Nanobody mutations against holo-ACP synthase

Target, holo-ACP synthase from an unclassified Symploca (possibly one domain of it): MPISRALPNQILIGYDIQSIKELQSKSALLSSPNFFSEYERNYCLKKKEPTASFAGILCVKEAFIKAISGISGIPYFTFSDFEVRHSYNGRPKVLLKGHISQWCEARAIDIDVSISHSGGFAAATVLLYIKGNVCEKGKLCEE

Starting nanobody: QVQLQESGGGLVQAGGSLRLSCAASGNISNFFIMGWYRQAPGKEREFVAAIFRSGVTNYADSVKGRFTISRDNAKNTVYLQMNSLKPEDTAVYYCASDLLEYWGQGTQVTVSS

Here is the predicted structure of the unmutated complex.
Amino acid sequence: MPISRALPNQILIGYDIQSIKELQSKSALLSSPNFFSEYERNYCLKKKEPTASFAGILCVKEAFIKAISGISGIPYFTFSDFEVRHSYNGRPKVLLKGHISQWCEARAIDIDVSISHSGGFAAATVLLYIKGNVCEKGKLCEE
Amino acid sequence: QVQLQESGGGLVQAGGSLRLSCAASGNISNFFIMGWYRQAPGKEREFVAAIFRSGVTNYADSVKGRFTISRDNAKNTVYLQMNSLKPEDTAVYYCASDLLEYWGQGTQVTVSS
């Protein structure tokens, strides 16, 4: 019997920190549909400190960009291709759109996110969990 | 108010190279994203390349491997190095920041066959 080995799952991580004060001077950015969806804006504007909530969402988007930067073949994407949603228990979740959504679905990529605020900063971690046909680092599975 | 000014366009034969520059009047390290877009006659404006504040880059499929975006924060300038130019690269090229909130006047690139 030939010896077979289980292929390892691939985990990629992105991390970002954002000054809340920096965003307070950028009101045009906070109202831009190129950065934040109407859903995200409505969510943030209902919070006790809206700019802190915007900073958290921006951190998720930037952390995601960092997490995928090492993967070859990534299609064009921008901040409007990500929408951060919150479940009914308050946990953040990323909804992808456009070509990046299709690209991630084809690869069965799972996305987990966490947001924290402290000391005038927002921070976020994005974890990408990739299952399936990725065989070796730097090498695609042939079949 | 930030002003963006493109330069470096011109006429070039297919297979040639050009380097576009985008000079900003303000500190470009404050932008989350800067990029290049282009518009050919009778067509919609299309994305070419972007560089995020983190240094991560993204390219349209049609220019991958031929074009390189870069920036020099000390000079407040973003560059687009265009190699192996094709006639279909003929367009007005625009520099933009923060996903089209600030926009240059454009520079013409014409690639002859």
């Amino acid at each position: 019997m030939p010896i077979s080995r289980a292929l390892p799952n691939q985990i990629l991580i992105g991390y970002d920190i954002q000054s809340i004060k920096e965003l307070q001077s950028k009101s045009a950015l906070l109202s831009s549909p190129n950065f934040f969806s109407e859903y995200e804006r409505n969510y943030c504007l209902k919070k006790k400190e809206p700019t802190a909530s915007f900073a958290g969402i921006l951190c998720v988007k930037e952390a995601f960009i960092k997490a995928i930067s090492g993967i070859s073949g990534i299609p064009y994407f921008t901040f409007s291709d990500f929408e951060v949603r919150h479940s009914y228990n308050g946990r953040p979740k990323v909804l992808l759109k456009g070509h990046i959504s299709q690209w991630c679905e084809a690869r069965a990529i799972d996305i987990d996110v966490s947001i924290s605020h402290s000391g005038g900063f927002a921070a976020a971690t994005v974890l990408l969990y990739i299952k399936g046909n990725v065989c070796e680092k730097g090498k695609l599975c042939e079949e | 108010q930030v002003q963006l000014q493109e330069s470096g366009g011109g006429l070039v034969q297919a297979g040639g190279s050009l380097r576009l520059s985008c000079a900003a009047s303000g500190n470009i390290s404050n932008f989350f994203i800067m990029g290049w877009y282009r518009q050919a006659p009778g067509k919609e404006r299309e994305f070419v390349a972007a560089i995020f504040r983190s240094g991560v880059t993204n390219y349209a499929d049609s220019v991958k491997g031929r074009f390189t975006i870069s920036r020099d924060n000390a000079k407040n300038t973003v560059y687009l190095q265009m190699n192996s130019l094709k006639p279909e690269d003929t367009a007005v090229y625009y520099c933009a920041s923060d996903l089209l909130e600030y926009w240059g006047q454009g520079t013409q690139v014409t690639v002859s066959s």

The site combines helical target residues, including Leu29, Leu58, Ile65 and Phe79, with loop residues such as Phe35, Tyr76 and Phe77. Polar side chains, among them Gln18 and Glu62, lie alongside. The nanobody meets this surface with its three binding loops, CDR1 to CDR3, and part of its framework. Numbering is sequential along each chain and follows no antibody scheme.

All structures and binding outcomes here come from computation, not experiment. Each trial mutates the nanobody and is compared with the parent sequence, meaning the best design so far.

Trial 1. Problem: What does N58G, in CDR2, do to the complex? Solution: Predicted binding is far weaker, and the parent sequence stays. The binder's Asn58 rests against target Tyr76 and Phe77, whereas the glycine variant cannot be placed reliably. Glycine removes the side chain and frees the backbone, and either effect could loosen the hold on this aromatic loop.

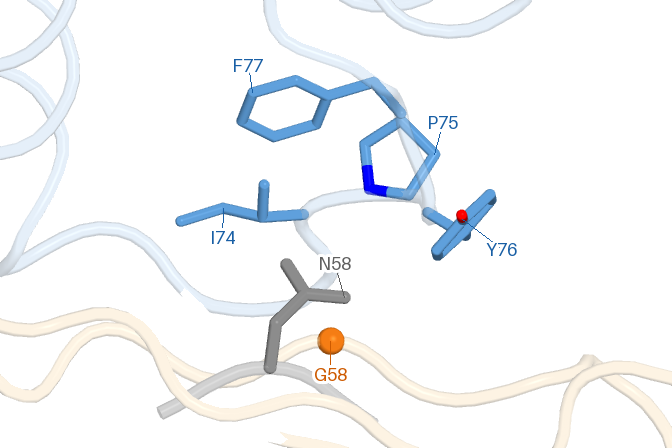
N58G beside target Ile74, Pro75, Tyr76 and Phe77, with the old side chain gray, the new one orange and target residues blue. Dashes in these pictures mark polar contacts in a single prediction; some don't hold up in repeat predictions, and the text doesn't count them.

Trial 2. Problem: How does F52T, also in CDR2, fare? Solution: It is predicted to destabilize the complex greatly and is dropped. The binder's Phe52 fits against target Ile65, Phe77 and Phe79, and with threonine no dependable binding arrangement emerges. A short, partly polar side chain probably cannot cover this hydrophobic patch.

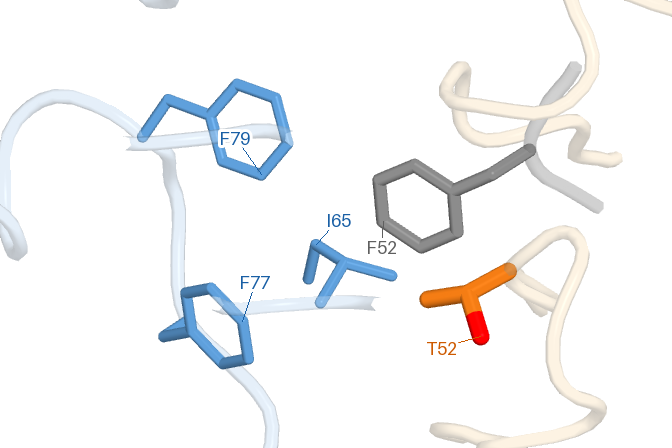
F52T with target Ile65, Phe77 and Phe79.

Trial 3. Problem: What happens with F52P at the same position? Solution: Predicted affinity is much lower, so Phe52 stays. The variant's position on the target is uncertain. Proline is nonpolar, but it likely lacks the reach to meet target Ile65, Phe77 and Phe79, and it may also distort the CDR2 backbone.

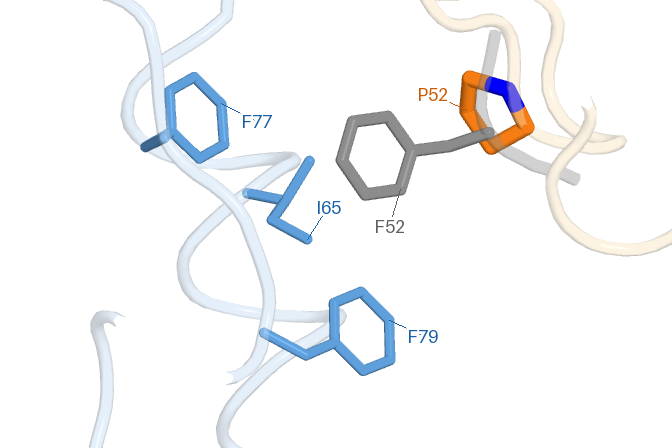
F52P superimposed on the parent's pose, near target Ile65, Phe77 and Phe79.

Trial 4. Problem: What is the effect of N58D in CDR2? Solution: The variant is far inferior by the score and is set aside. No trustworthy model of the complex results. Aspartate is about the size of asparagine, so the likely difficulty is its charge, which is costly to shield from water against target Tyr76 and Phe77.

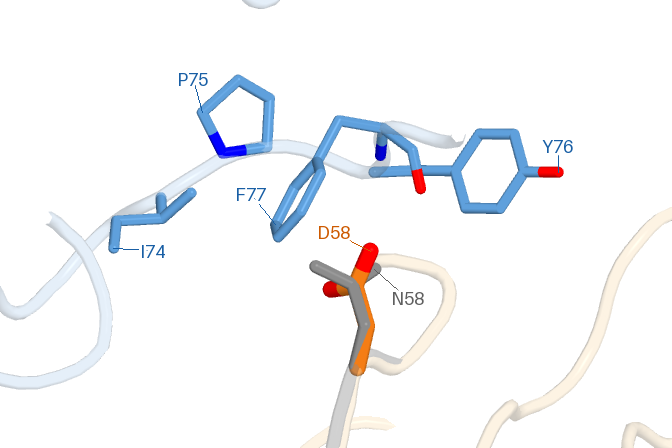
N58D superimposed on the parent's pose, near target Ile74, Pro75, Tyr76 and Phe77.

Trial 5. Problem: How does F32Y/S54A, spanning CDR1 and CDR2, compare? Solution: Predicted binding is stronger, and this becomes the parent sequence. The binder's Phe32 touches target Gln18, Leu23, Leu29, Phe35 and Leu58. Tyr32 keeps the last three, leaves Leu23, adds Glu62 and Phe79, and hydrogen-bonds to Gln18. Binder Ser54 only grazes target Lys66, while Ala54 sits against both Lys66 and Ile65. Elsewhere, binder Val56 gains target Phe77, and binder Arg53 loses its hydrogen bond to Gln18 and salt bridge to Glu22. A ring with a polar tip plausibly suits this mixed pocket, and alanine its nonpolar neighbor, but neither mutation can be credited alone.

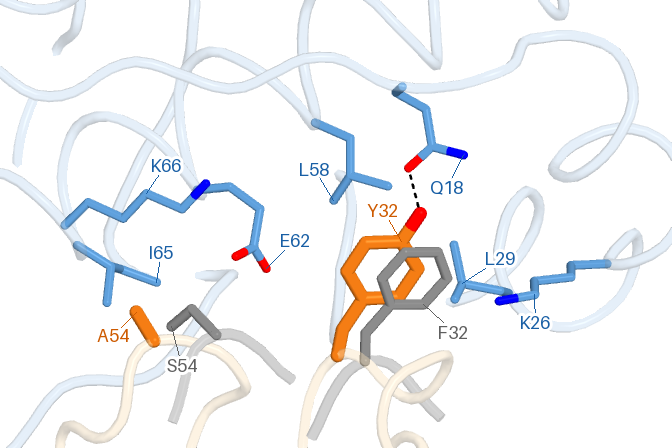
F32Y/S54A among target Gln18, Leu29, Leu58, Glu62, Ile65 and Lys66.

Trial 6. Problem: What follows from Y32K/L99G, in CDR1 and CDR3? Solution: The pair is predicted to destabilize the complex severely and is not kept. In the parent, Tyr32 fills the pocket around target Leu29, Phe35 and Leu58, and Leu99 lies against target Asn34 and Phe35. The variant has no reliable placement. Lysine brings charge to a largely hydrophobic pocket and glycine removes a nonpolar side chain, so either could be responsible.

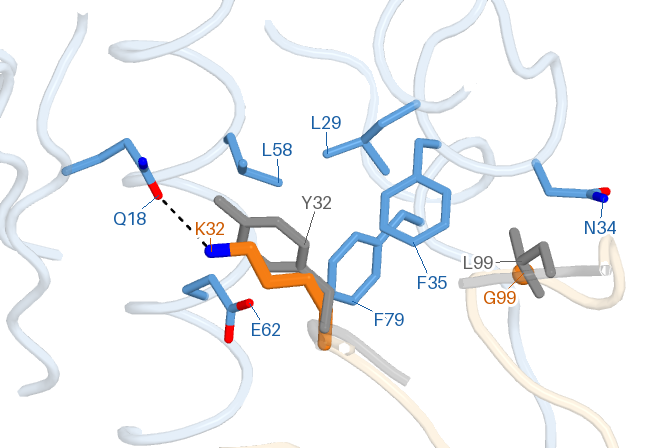
Y32K/L99G with target Gln18, Leu29, Asn34, Phe35 and Leu58.

Trial 7. Problem: What about Y32Q/D98Y, in the same two loops? Solution: Predicted affinity falls steeply, leaving the parent sequence in place. Binder Tyr32 and Asp98 both touch target Phe35 in the parent, but the variant's contacts cannot be read with confidence. Glutamine can hydrogen-bond yet lacks a broad ring, and tyrosine at 98 may crowd the interface. Their effects cannot be separated.

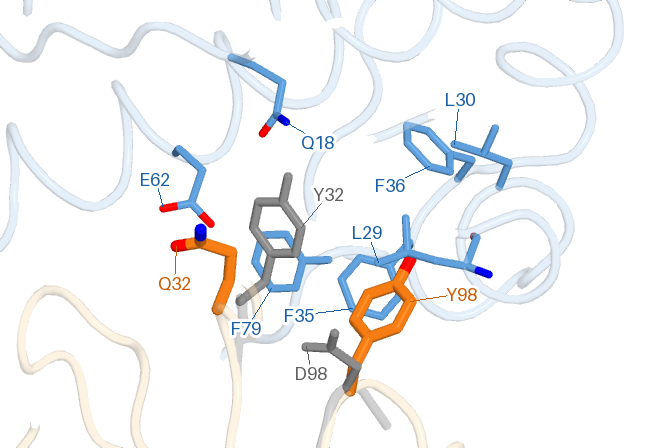
Y32Q/D98Y superimposed on the parent's pose, near target Gln18, Leu29, Phe35 and Phe79.

Trial 8. Problem: What does E101L, in CDR3, change? Solution: It is predicted to stabilize the complex and is carried forward. The binder's Glu101 hardly reaches target Ala28 in the parent, whereas Leu101 settles against Ala28 and Leu29. Binder Arg53 also gains a salt bridge to target Glu62. Leucine probably helps by covering a nonpolar helix surface that offers a carboxylate little.

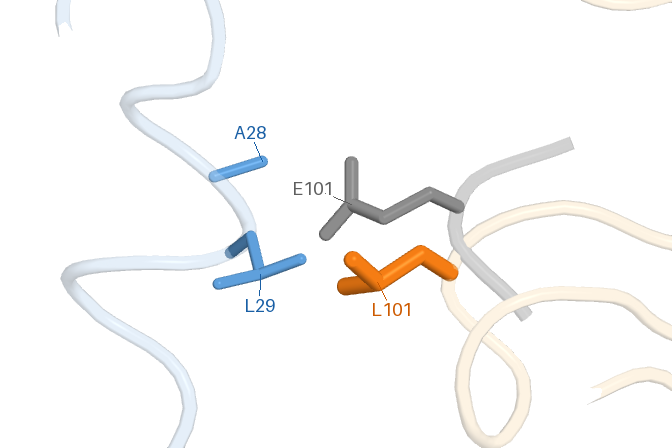
E101L beside target Ala28 and Leu29.

Trial 9. Problem: How does F52S/L100G, in CDR2 and CDR3, perform? Solution: It is far inferior by the score and is discarded. The variant yields no convincing pose. Binder Leu100 has no lasting target contact, while Phe52 engages target Ile65, Phe77 and Phe79. Given trials 2 and 3, losing the ring is the likelier cause, although this pair does not isolate it.

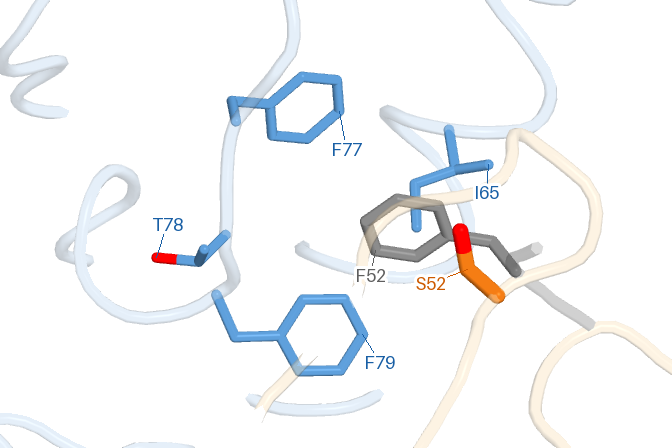
The F52S mutation with target Ile65, Phe77, Thr78 and Phe79.

Trial 10. Problem: What is the result of L99F/L100G, both in CDR3? Solution: Predicted affinity is higher, and both mutations join the parent sequence. Like Leu99, binder Phe99 makes a backbone hydrogen bond to target Asn34 and touches Asn34, Phe35 and Phe79, and it also reaches Thr78. Position 100 has no persistent target contact before or after. Binder Asn58 gains a hydrogen bond to the backbone of target Pro75, while the binder's Asn30, Ile33 and Val56 lose contacts with target Lys26, Phe79 and Phe77, respectively. The new ring may suit its aromatic neighbors, and glycine may help the loop adjust.

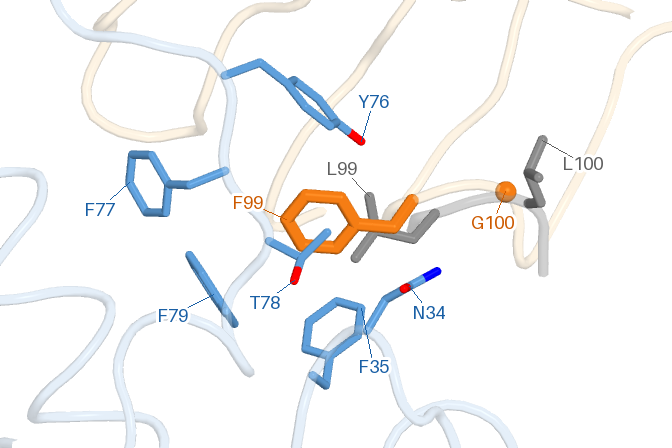
L99F/L100G with target Asn34, Phe35, Thr78 and Phe79.

Trial 11. Problem: What happens when Y32F/L101E restores two starting residues? Solution: Predicted binding is weaker, so the parent sequence stands. Binder Phe32 keeps the ring's packing but loses the hydrogen bond to target Gln18. Glu101 still touches target Leu29 and gains a hydrogen bond to target Ser32, but gives up Ala28. Binder Asn30 regains its backbone hydrogen bond to target Lys26, Arg53 comes near that like charge, and Asn58 leaves target Tyr76. Trial 8 suggests that losing leucine contributes, though both mutations may matter.

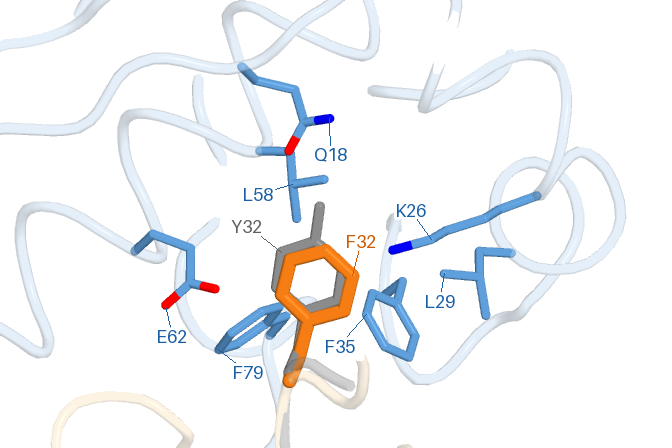
The Y32F mutation with target Gln18, Lys26, Leu29, Phe35, Leu58, Glu62 and Phe79.

Trial 12. Problem: And Y32F/A54S, which reverses trial 5? Solution: Predicted affinity is about the same, and the parent sequence is retained. Binder Phe32 loses the hydrogen bond to target Gln18 and the contact with Phe79, and Ser54 keeps target Lys66 but not Ile65. Binder Arg53 loses its salt bridge to Glu62 and nears Lys26, while Asn58 leaves Tyr76. In return, binder Asn30 bonds to Lys26 through the backbone and Leu101 touches target Ser32. The contacts do not readily explain the tie, which suggests that the benefit in trial 5 depends on the surrounding sequence.

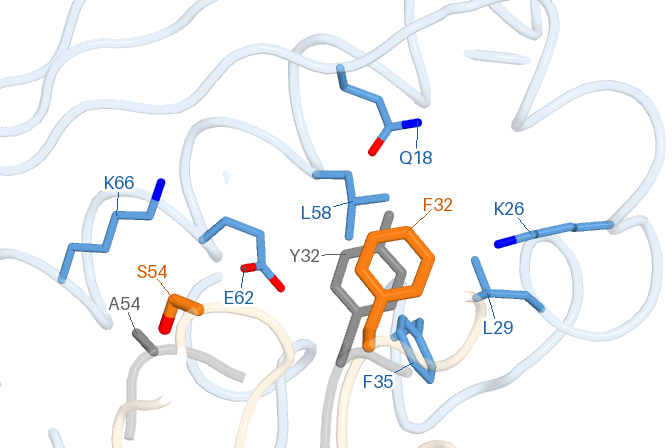
Y32F/A54S among target Gln18, Lys26, Leu29, Phe35, Glu62 and Lys66.

Trial 13. Problem: How does R53D/L101F, in CDR2 and CDR3, affect the complex? Solution: Predicted binding is much weaker, and neither mutation is kept. The nanobody adopts a different pose. Binder Arg53 pairs with target Glu62 in the parent, whereas Asp53 only brushes target Ser31. Position 101 leaves target Ala28 and Leu29, its new ring meeting Ile20, Lys21, Leu23, Gln24 and Thr51. Repulsion from Glu62, extra bulk at 101, or both may drive the move.

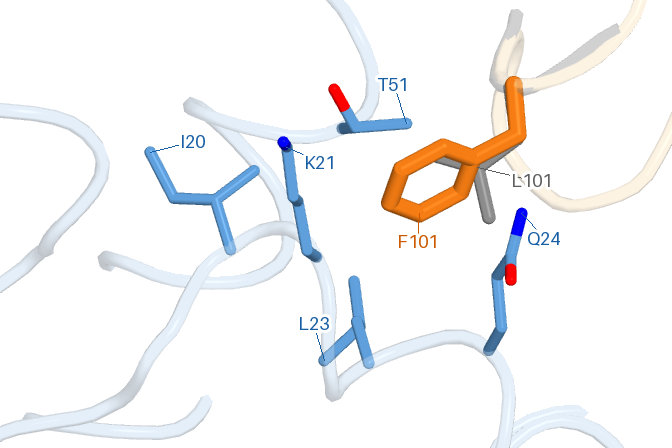
L101F with the parent superimposed on the variant's pose, near target Ile20, Lys21, Leu23, Gln24 and Thr51.

Trial 14. Problem: What does N58L do in CDR2? Solution: The variant is superior by the score and becomes the parent sequence. Binder Asn58 hydrogen-bonds to the backbone of target Pro75 and touches Pro75 and Tyr76. Leu58 gives up that bond and nestles against Ile74, Tyr76 and Phe77. Together with the glycine and aspartate results, this suggests that the loop favors an uncharged side chain with enough bulk to cover it.

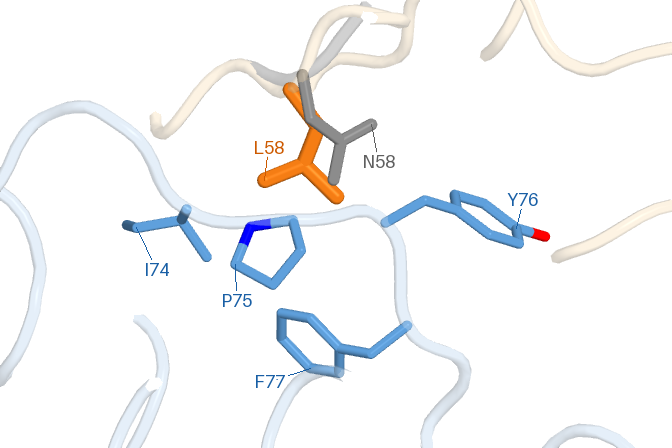
N58L beside target Ile74, Pro75, Tyr76 and Phe77.

Trial 15. Problem: What is the effect of F99L alone, in CDR3? Solution: Predicted affinity is lower, so Phe99 remains. Binder Leu99 keeps the backbone hydrogen bond to target Asn34 and the contacts with Asn34, Phe35, Thr78 and Phe79, even adding Tyr76. However, binder Tyr32 loses target Phe79. This single mutation supports a role for phenylalanine in trial 10, perhaps because a ring fits the aromatic cluster more closely. Touching more residues need not mean a better fit.

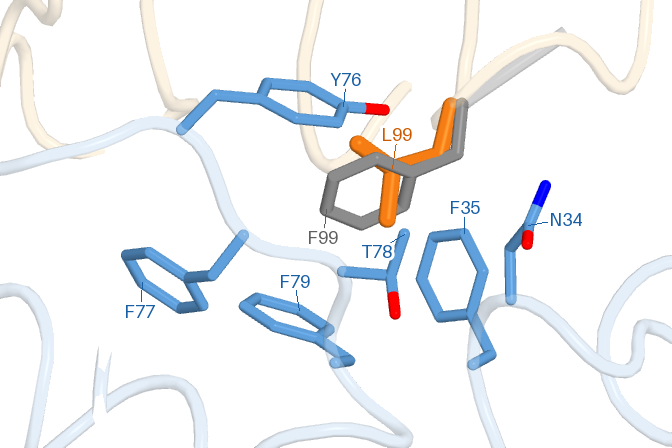
F99L with target Asn34, Phe35, Tyr76, Thr78 and Phe79.

Trial 16. Problem: How does F52R, in CDR2, compare? Solution: It is predicted to destabilize the complex heavily and is rejected. No credible pose replaces the one in which binder Phe52 meets target Ile65, Phe77 and Phe79. Arginine is large but charged, so size alone seems insufficient for this hydrophobic patch.

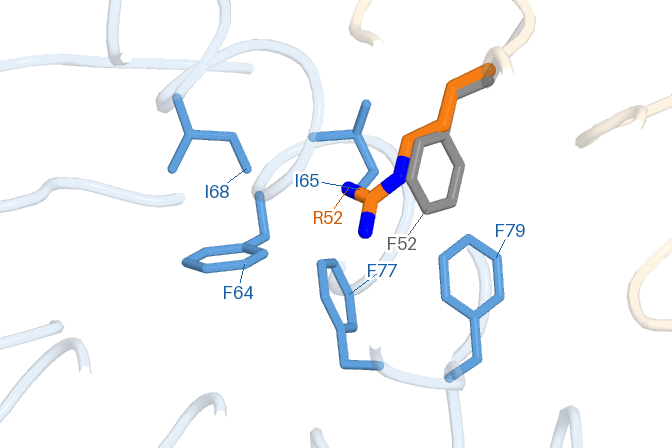
F52R superimposed on the parent's pose, near target Phe64, Ile65, Ile68, Phe77 and Phe79.

The overall best design comes from trial 14 and carries F32Y/S54A/N58L/L99F/L100G/E101L. Its predicted binding is far stronger than that of the starting nanobody, and its interface is modelled with confidence.

Final sequence: QVQLQESGGGLVQAGGSLRLSCAASGNISNFYIMGWYRQAPGKEREFVAAIFRAGVTLYADSVKGRFTISRDNAKNTVYLQMNSLKPEDTAVYYCASDFGLYWGQGTQVTVSS

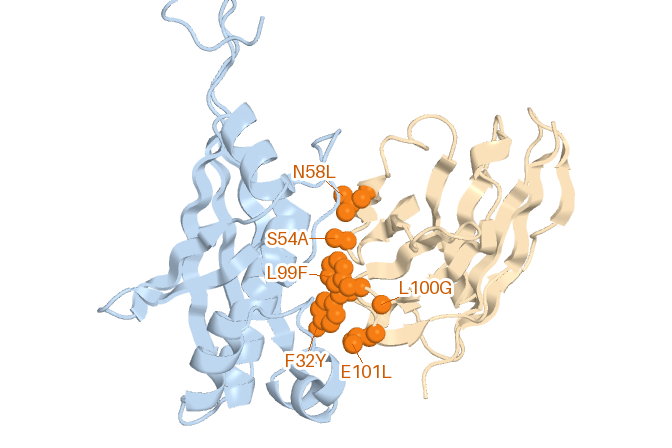
The whole final complex, with the target pale blue, the binder pale orange and side chains that differ from the start as orange spheres.

For this target, the predictions favor aromatic side chains at three binder positions: Phe52 against target Ile65, Phe77 and Phe79; Phe99 against Asn34, Phe35, Thr78 and Phe79; and a ring at 32 against Leu29, Phe35 and Leu58. Tyrosine at 32 adds a hydrogen bond to Gln18, although phenylalanine paired with Ser54 scores about as well. Leucine is favored at binder position 58, covering target Ile74, Tyr76 and Phe77, and at 101, covering Ala28 and Leu29.

Around this core, binder Arg53 pairs with target Glu62, Val56 meets Ile65 and Ser69, Asp98 touches Phe35, and framework Tyr37 and Phe47 engage Tyr76. The predictions argue against small or charged residues at binder position 52, glycine or aspartate at 58, and glutamate at 101. Losing the ring at 32 or 99 to lysine, glutamine or glycine, or reversing the charge at 53, also looks risky, though these changes are tested only in pairs.